# A minibinder for an Activator of Hsp90 ATPase homologue domain

The target is the Activator of Hsp90 ATPase homologue 1/2-like C-terminal domain-containing protein from Bacteroidota.

Target sequence, possibly a single domain of the protein: MEITHELKINASSETIYKAVATEKGIQGWWSQNSKVGETEGSESLLKFIKEGTPVDMGFKTLVLEPNKKVVWECNAMPNPAWLGTKLITEITETENGCEVIFSHTGFEEKWKGHDAFEQTKGTWNHFVQSLEAYCETGEGQAW

Starting minibinder sequence: SSLADAFLRRGYEILRRRARDDPRFRRKFDELDRYYRLRESGAYDEDDEDYSEDRFEILFAELWNLFWRDR

Predicted starting complex, target first:
């Protein structure tokens, strides 16, 4: 199962690629307190604070195709529904910016209709807007 | 994987602290705690009808979702 967002972002493919592939990018739209690996095979640690409690998520960078595609795999997460899932960003240049397909894929069928999957959809609604804002204005709504 | 297990253990400790401080959360946590202890001890069989990794994960995710909902 997957969650897919098709976005039209008024920014260069390089700007969008750096937003999802670099530490500065991830800190701008997703996790302000993160340590991001920027090469294939590197790992990233995203930190969040929930009611004063630190919560961490871990990812491995699987694919970096400059200005075209980024794939991350979730390899550490307190929410078991995310383990082994992938975040896929695909960037296509257009006359007036880029079309971006952002997907969270690889959820097992047992999560169909479960709150763990439904809450993830709601969370991505916020963060895809944050990504778009970051790419277009330089200011996102990272947590 | 040792990294995934470390994050799962940290998540469990976060849920345990919430259950201590919020009695409404505690009933669901007590069910999770039984599965977690079985899982951590290795005192279960894959054919054991009293334990299922899927049931553990579903229950863990339910509690984690409740924890995040009060952002």
């Amino acid at each position: 199962m997957e969650i897919t967002h098709e976005l039209k972002i008024n920014a260069s493919s390089e700007t969008i690629y750096k937003a999802v592939a670099t530490e500065k990018g991830i800190q701008g739209w997703w996790s302000q307190n993160s340590k991001v690996g920027e090469t294939e095979g590197s790992e990233s640690l995203l930190k969040f604070i929930k009611e004063g409690t630190p919560v961490d998520m871990g990812f491995k960078t699987l694919v970096l195709e400059p200005n075209k595609k980024v794939v991350w795999e979730c390899n550490a997460m307190p929410n078991p529904a995310w383990l082994g899932t992938k975040l896929i960003t695909e960037i296509t240049e257009t006359e007036n910016g880029c079309e971006v397909i952002f997907s969270h894929t690889g959820f097992e069928e047992k999560w169909k209709g479960h709150d763990a999957f439904e809450q993830t959809k709601g969370t991505w609604n916020h963060f895809v807007q944050s990504l778009e804002a970051y790419c277009e204005t330089g200011e996102g709504q990272a947590w | 994987s040792s990294l995934a297990d470390a994050f799962l253990r940290r998540g469990y400790e976060i849920l345990r602290r919430r259950a201590r401080d919020d009695p409404r959360f505690r009933r669901k946590f007590d069910e999770l705690d039984r599965y977690y202890r079985l899982r951590e001890s290795g005192a279960y069989d894959e054919d054991d009808e009293d334990y299922s990794e899927d049931r553990f994960e579903i229950l863990f995710a339910e509690l984690w979702n409740l924890f995040w909902r009060d952002r």

Nothing here has been tested at the bench: the structures and all effects on binding are a model's predictions.

## I to L at position 58

Changing I to L at position 58, in the binder's third helix, gives a variant that is expected to be a stronger binder than the starting design. I58 rests against the target's W111 alone. L58 keeps that contact, reaches target residues K110 and H114, and makes a backbone hydrogen bond to H114. Leucine branches one carbon farther from the backbone than isoleucine, which probably lets the same bulk spread more evenly over this surface. The variant becomes the current lead.

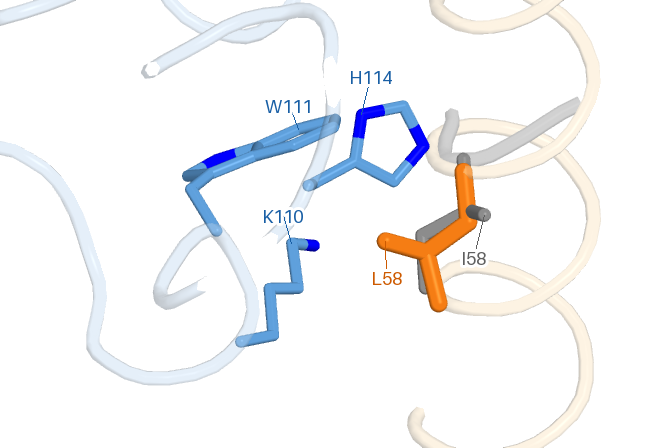
I to L at position 58, with the old side chain in gray, the new one in orange, and target residues K110, W111 and H114 in blue. Throughout, dashed lines are the polar contacts of just the one model drawn; only those that persist from model to model count as bonds in the text.

## E to Q at position 57

The mutation of E to Q at position 57, also in the third helix, leaves predicted binding about the same. Both side chains lie against the target's P80 and W111. The glutamate forms a salt bridge with target K110, whereas the neutral amide touches that lysine and hydrogen bonds to it. The negative charge therefore seems dispensable. The current lead keeps E57.

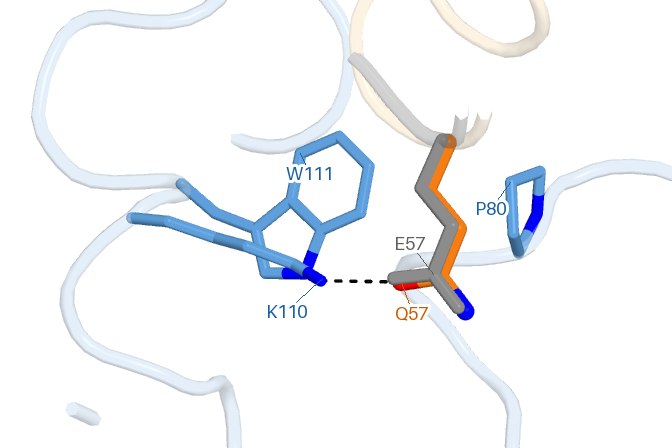
E to Q at position 57, beside target residues P80, K110 and W111.

## F to I at position 7

In the first helix, F to I at position 7 is computed to be roughly neutral. The phenyl ring spans the target's L45, D56, M57, A76 and M77. Isoleucine gives up L45 and M57 but finds target P78, and binder A4 now meets target A76. The new packing may make up for the old, and the mutation is not carried forward.

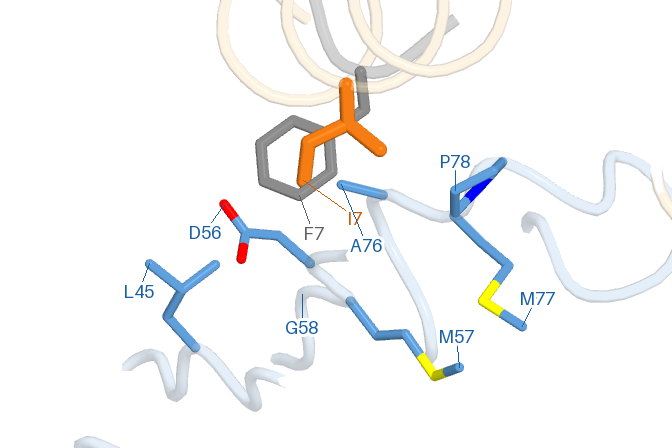
F to I at position 7, among target residues including L45, M57, A76 and P78.

## L to N at position 58

With L to N at position 58, the design is far less likely to bind, by the model. The leucine sits snugly against the target's K110, W111 and H114, but asparagine only grazes the latter two, and the backbone hydrogen bond disappears. Binder D54 also loses its packing against target K110, as binder F7 does against target M77. A shorter, polar side chain appears to be a poor cover for these rings and the hydrocarbon stem of the lysine. L58 stays.

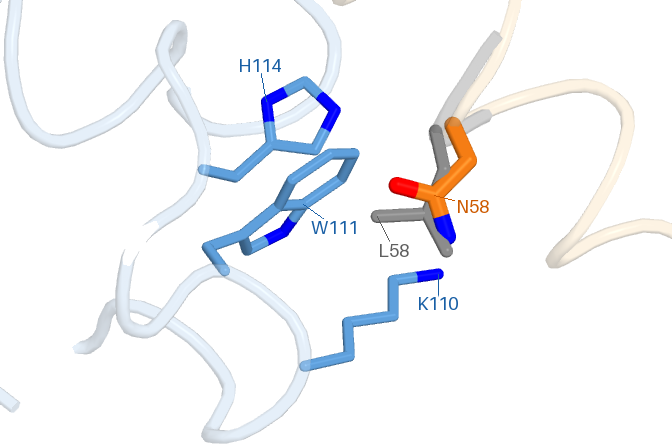
L to N at position 58, with the target's K110, W111 and H114.

## N to K at position 65

A change of N to K at position 65, farther along the third helix, is computed to be highly unfavorable. In the current lead, N65 hydrogen bonds to the backbone of target D115 and nestles against target A116 and Q119. The model cannot place the lysine variant reliably, so there are no new contacts to compare. A long, charged side chain may not fit so close to the target's helix, but this is conjecture. The mutation is dropped.

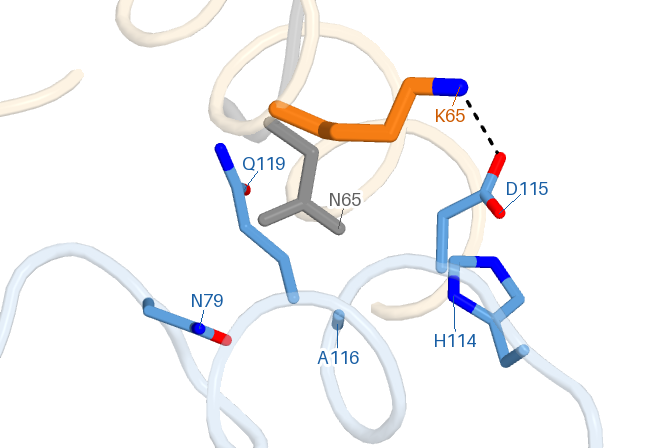
N to K at position 65, near target residues D115, A116 and Q119.

## N to T at position 65

A change of N to T at position 65 is computed to be favorable. Threonine gives up the asparagine's hydrogen bond to the backbone of target D115. It instead fits against the target's D115, A116 and Q119, with a backbone hydrogen bond to Q119. A compact side chain bearing both a methyl and a hydroxyl plausibly suits this close, partly polar surface. The variant becomes the current lead, carrying L58 and T65.

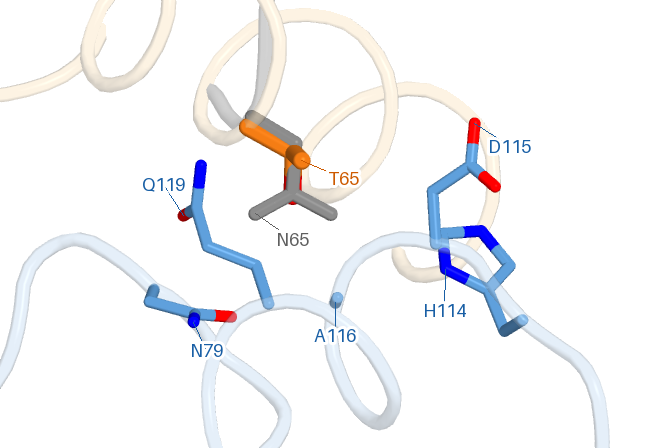
N to T at position 65, near target residues D115, A116 and Q119.

## W to L at position 64 and T to L at position 65

The variant combining W to L at position 64 with T to L at position 65 is expected to be a much weaker binder. The broad indole of W64 covers the target's V55, P78 and N79, of which leucine retains only P78. L65 has the same neighbors as the threonine but lacks the backbone hydrogen bond to target Q119, and binder F67 comes away from target K50. Lost aromatic surface and extra bulk at position 65 are both plausible causes, and their shares cannot be separated. Neither mutation is kept.

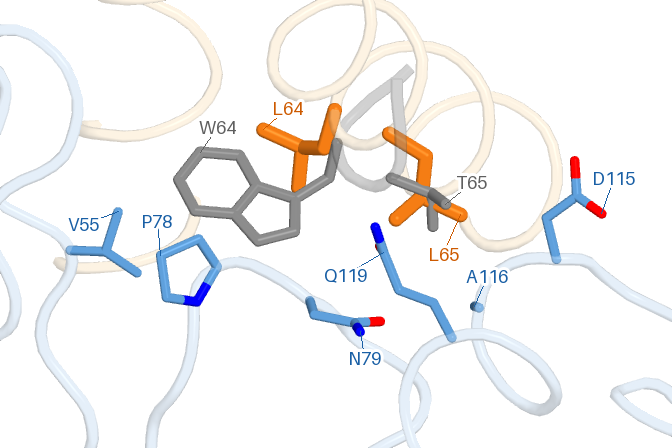
W to L at position 64 and T to L at position 65, with target residues V55, P78, N79, D115, A116 and Q119.

## F to V at position 7 and G to A at position 11

Together, F to V at position 7 and G to A at position 11 make the design more likely to bind, by the model. Valine leaves the target's L45, D56 and M57, keeps A76 and M77, and adds P78. One helical turn along, the methyl of A11 settles against that same proline, which glycine hardly reaches, and binder A4 gains target A76.

The first helix seems to seat better along target residues 76 to 78, and alanine also favors a helix more than glycine does. Neither mutation is tested alone, so the credit belongs to the pair. Both join L58 and T65 in the current lead.

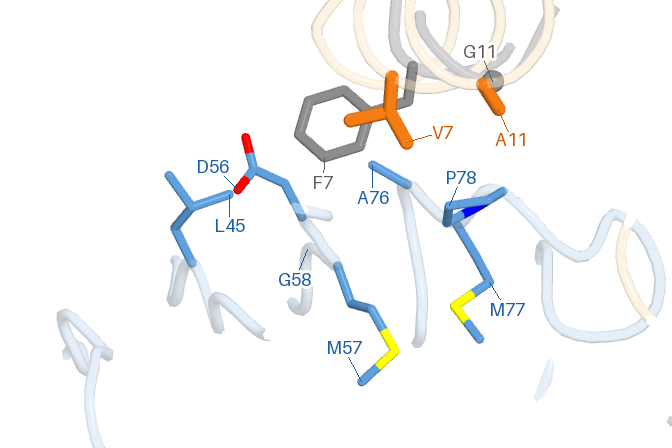
F to V at position 7 and G to A at position 11, with target residues including A76, M77 and P78.

## E to L at position 57

Predicted binding hardly moves with E to L at position 57. Leucine preserves the contacts with the target's P80 and W111 but cannot form the salt bridge to K110; elsewhere, binder W68 gains contact with target Q119. As with glutamine, removing the charge appears to cost little. The current lead is unchanged.

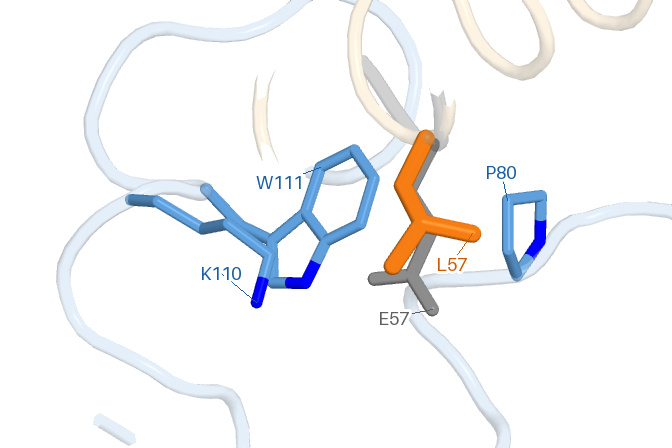
E to L at position 57, beside the target's P80, K110 and W111.

## D to Y at position 70

In the binder's C-terminal tail, D to Y at position 70 is computed to make no appreciable difference. The aspartate's backbone hydrogen bond to target K50 is lost, and tyrosine merely brushes the target's K50 and E51. Binder W68 again picks up target Q119. The ring apparently finds little surface to cover, and D70 is retained.

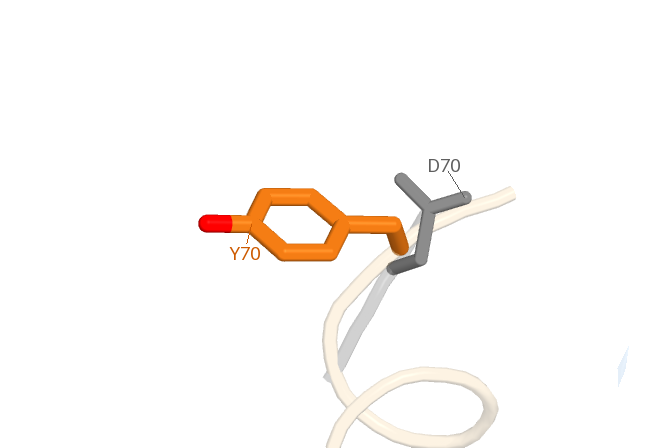
D to Y at position 70, with no target residue near enough to be shown.

## A to G at position 61 and E to Y at position 62

A variant with A to G at position 61 and E to Y at position 62 is about as likely to bind as the current lead, by the model. A61 tucks against the target's P80 and W111, whereas glycine only skims these residues, H114 and A116. Binder position 62 stays at the margin, faintly touching target H114 as glutamate, and H114 and D115 as tyrosine. The contacts do not explain why losing the methyl is tolerated. Neither mutation is adopted.

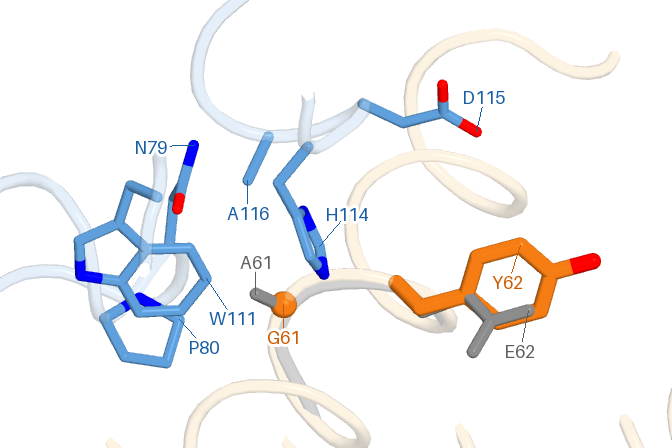
A to G at position 61 and E to Y at position 62, with target residues including P80, W111, H114 and D115.

## F to M at position 60 and A to D at position 61

Pairing F to M at position 60 with A to D at position 61 is computed to be strongly unfavorable. Methionine meets target P80, as the phenylalanine does. Aspartate loses the alanine's contact with P80 but lies against the target's N79, W111 and A116, hydrogen bonding to N79 and the backbone of A116. Meanwhile, binder D54 and L58 both lose their packing against target K110.

Stripping water from a carboxylate may cost more than the new hydrogen bonds repay, although the missing phenyl ring could also contribute. The current lead keeps F60 and A61.

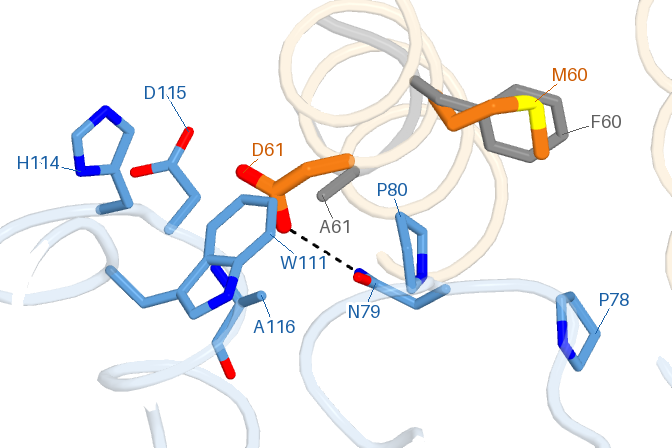
F to M at position 60 and A to D at position 61, with target residues including N79, P80, W111 and A116.

## R to M at position 10

Back in the first helix, R to M at position 10 yields no clear change in expected affinity. In the current lead, the arginine makes only glancing contact with target P54, while methionine lies along the target's V55 and D56. Binder W68 gains target Q119, but binder T65 loses target A116. These shifts may offset one another, and R10 remains.

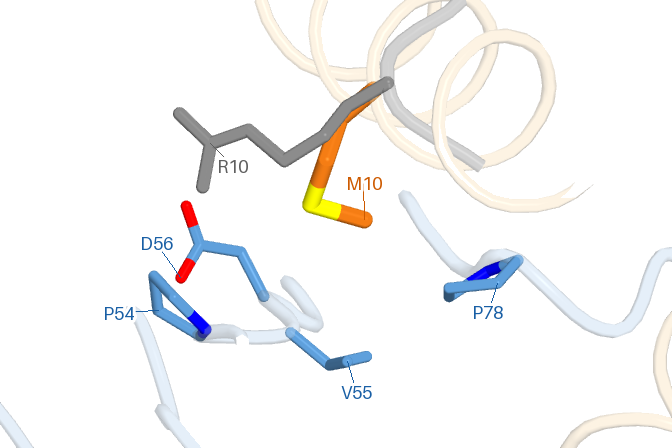
R to M at position 10, near target residues P54, V55 and D56.

## A to K at position 4

The model finds A to K at position 4, near the start of the first helix, neither favorable nor unfavorable. The longer side chain trades target A76 for target L83. At the binder's other end, W68 meets target Q119 and R69 forms a salt bridge with target D115. The alanine's contact seems replaceable, but with no predicted gain, A4 stays.

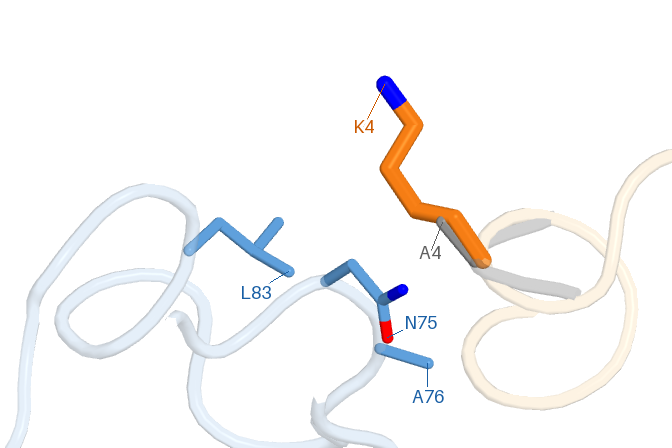
A to K at position 4, with the target's N75, A76 and L83.

## L to R at position 3

With L to R at position 3, the variant is expected to bind about as well as the current lead. Leucine leans on target A76, whereas arginine makes a salt bridge with target E43 and hydrogen bonds to the target's N75 and the backbone of S44. Binder W68 also reaches target Q119. Polar bonds at the edge of an interface compete with water, which may be why these bring no net benefit. The mutation is set aside.

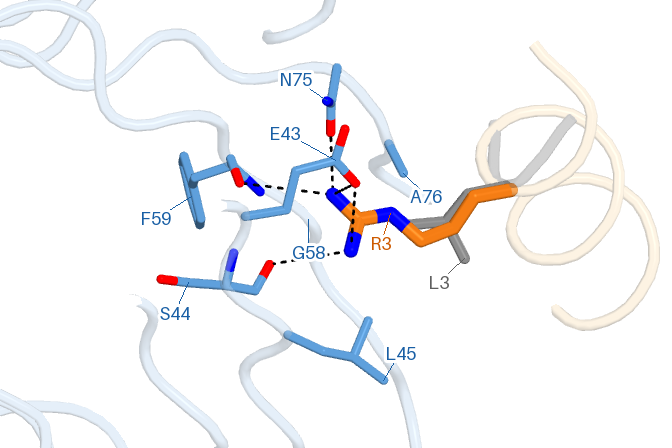
L to R at position 3, among target residues including E43, S44, N75 and A76.

## E to Y at position 57

The computed effect of E to Y at position 57 is negligible. Tyrosine rests against the target's P80 and W111, as glutamate does, without the salt bridge to K110. Acidic, amide, aliphatic and aromatic side chains all fare alike here, which suggests that this site is undemanding about chemistry. E57 is kept.

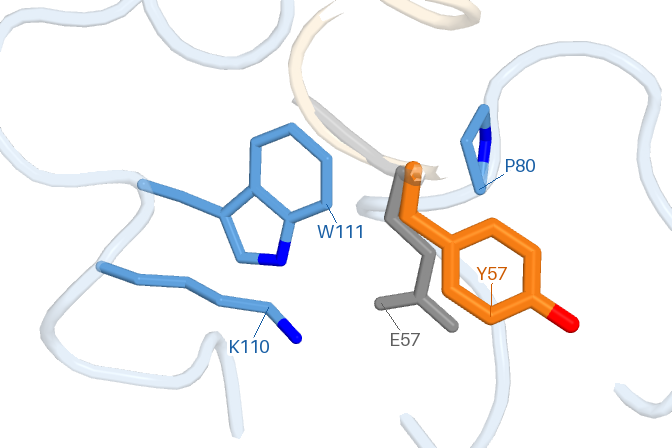
E to Y at position 57, next to target residues P80, K110 and W111.

## R to L at position 71

At the binder's C terminus, R to L at position 71 leaves the modelled likelihood of binding much as it was. The arginine touches target K50, bringing like charges together. Leucine removes that pairing and contacts the target's K50 and E51, while binder W68 gains target Q119. The repulsion is perhaps weak at a mobile chain end. The current lead retains R71.

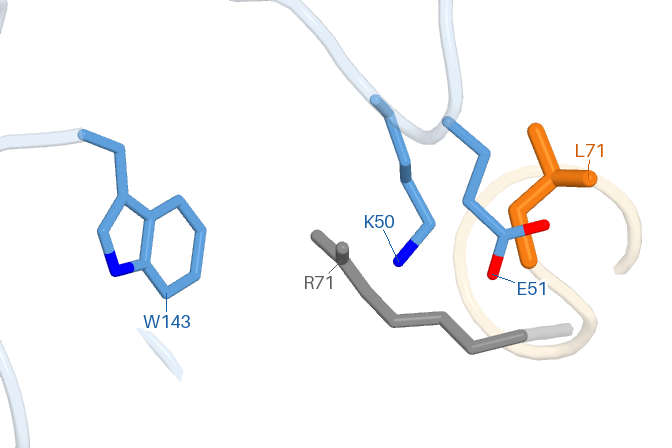
R to L at position 71, with target residues K50, E51 and W143.

## D to Q at position 70

The mutation of D to Q at position 70 is computed to be essentially neutral. Both residues make the backbone hydrogen bond to target K50. Taken with the tyrosine variant, this implies that the side chain here matters little, and D70 stays.

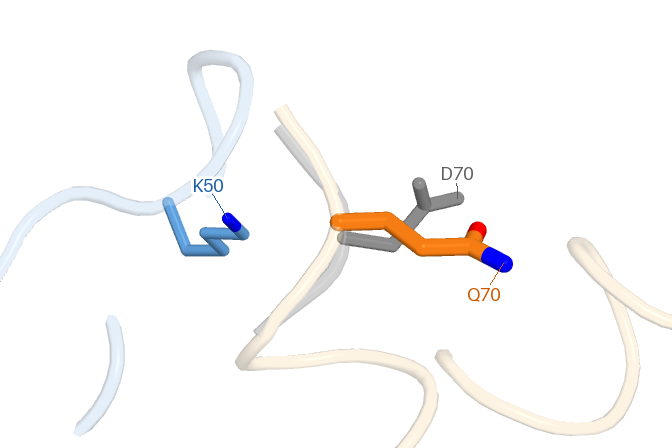
D to Q at position 70, beside the target's K50.

## The resulting design

The best design carries F to V at position 7, G to A at position 11, I to L at position 58 and N to T at position 65. It is expected to be a much stronger binder than the starting design, and its interface is predicted with confidence.

Final sequence: SSLADAVLRRAYEILRRRARDDPRFRRKFDELDRYYRLRESGAYDEDDEDYSEDRFELLFAELWTLFWRDR

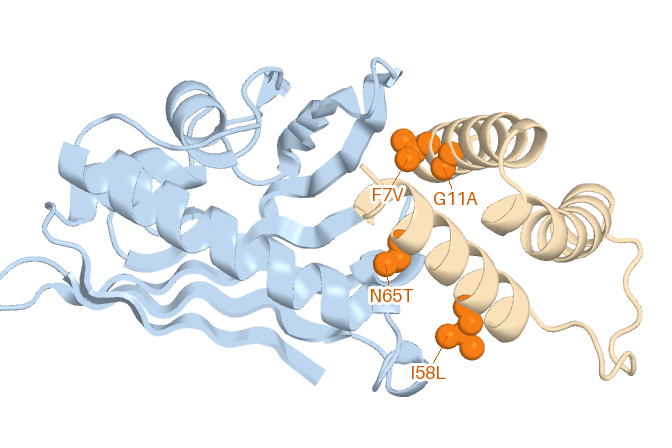
The whole final complex, with the target in pale blue, the binder in pale orange, and side chains that differ from the start as orange spheres.

## What this target wants from a binder

The predictions favor close packing by side chains of well-matched size. On the binder's third helix, that means leucine at position 58 against the target's K110, W111 and H114, and a compact threonine at position 65 against its D115, A116 and Q119. On the first helix, they favor the small nonpolar pair V7 and A11 along target residues 76 to 78. Aromatic residues fill out the modelled interface: binder F60 on target P80, binder W64 across target V55, P78 and N79, and binder F67 and W68 by target K50. None of these aromatics is mutated alone, so their individual worth is uncertain.

The model disfavors asparagine at binder position 58, lysine at 65, leucines at both 64 and 65, and methionine at 60 combined with aspartate at 61. The substitutions tried at binder positions 3, 4, 10, 57, 70 and 71 change little, even when they add or remove a salt bridge. The predictions thus allow latitude at these sites, while favoring a snug center with no added charge at position 61 or 65.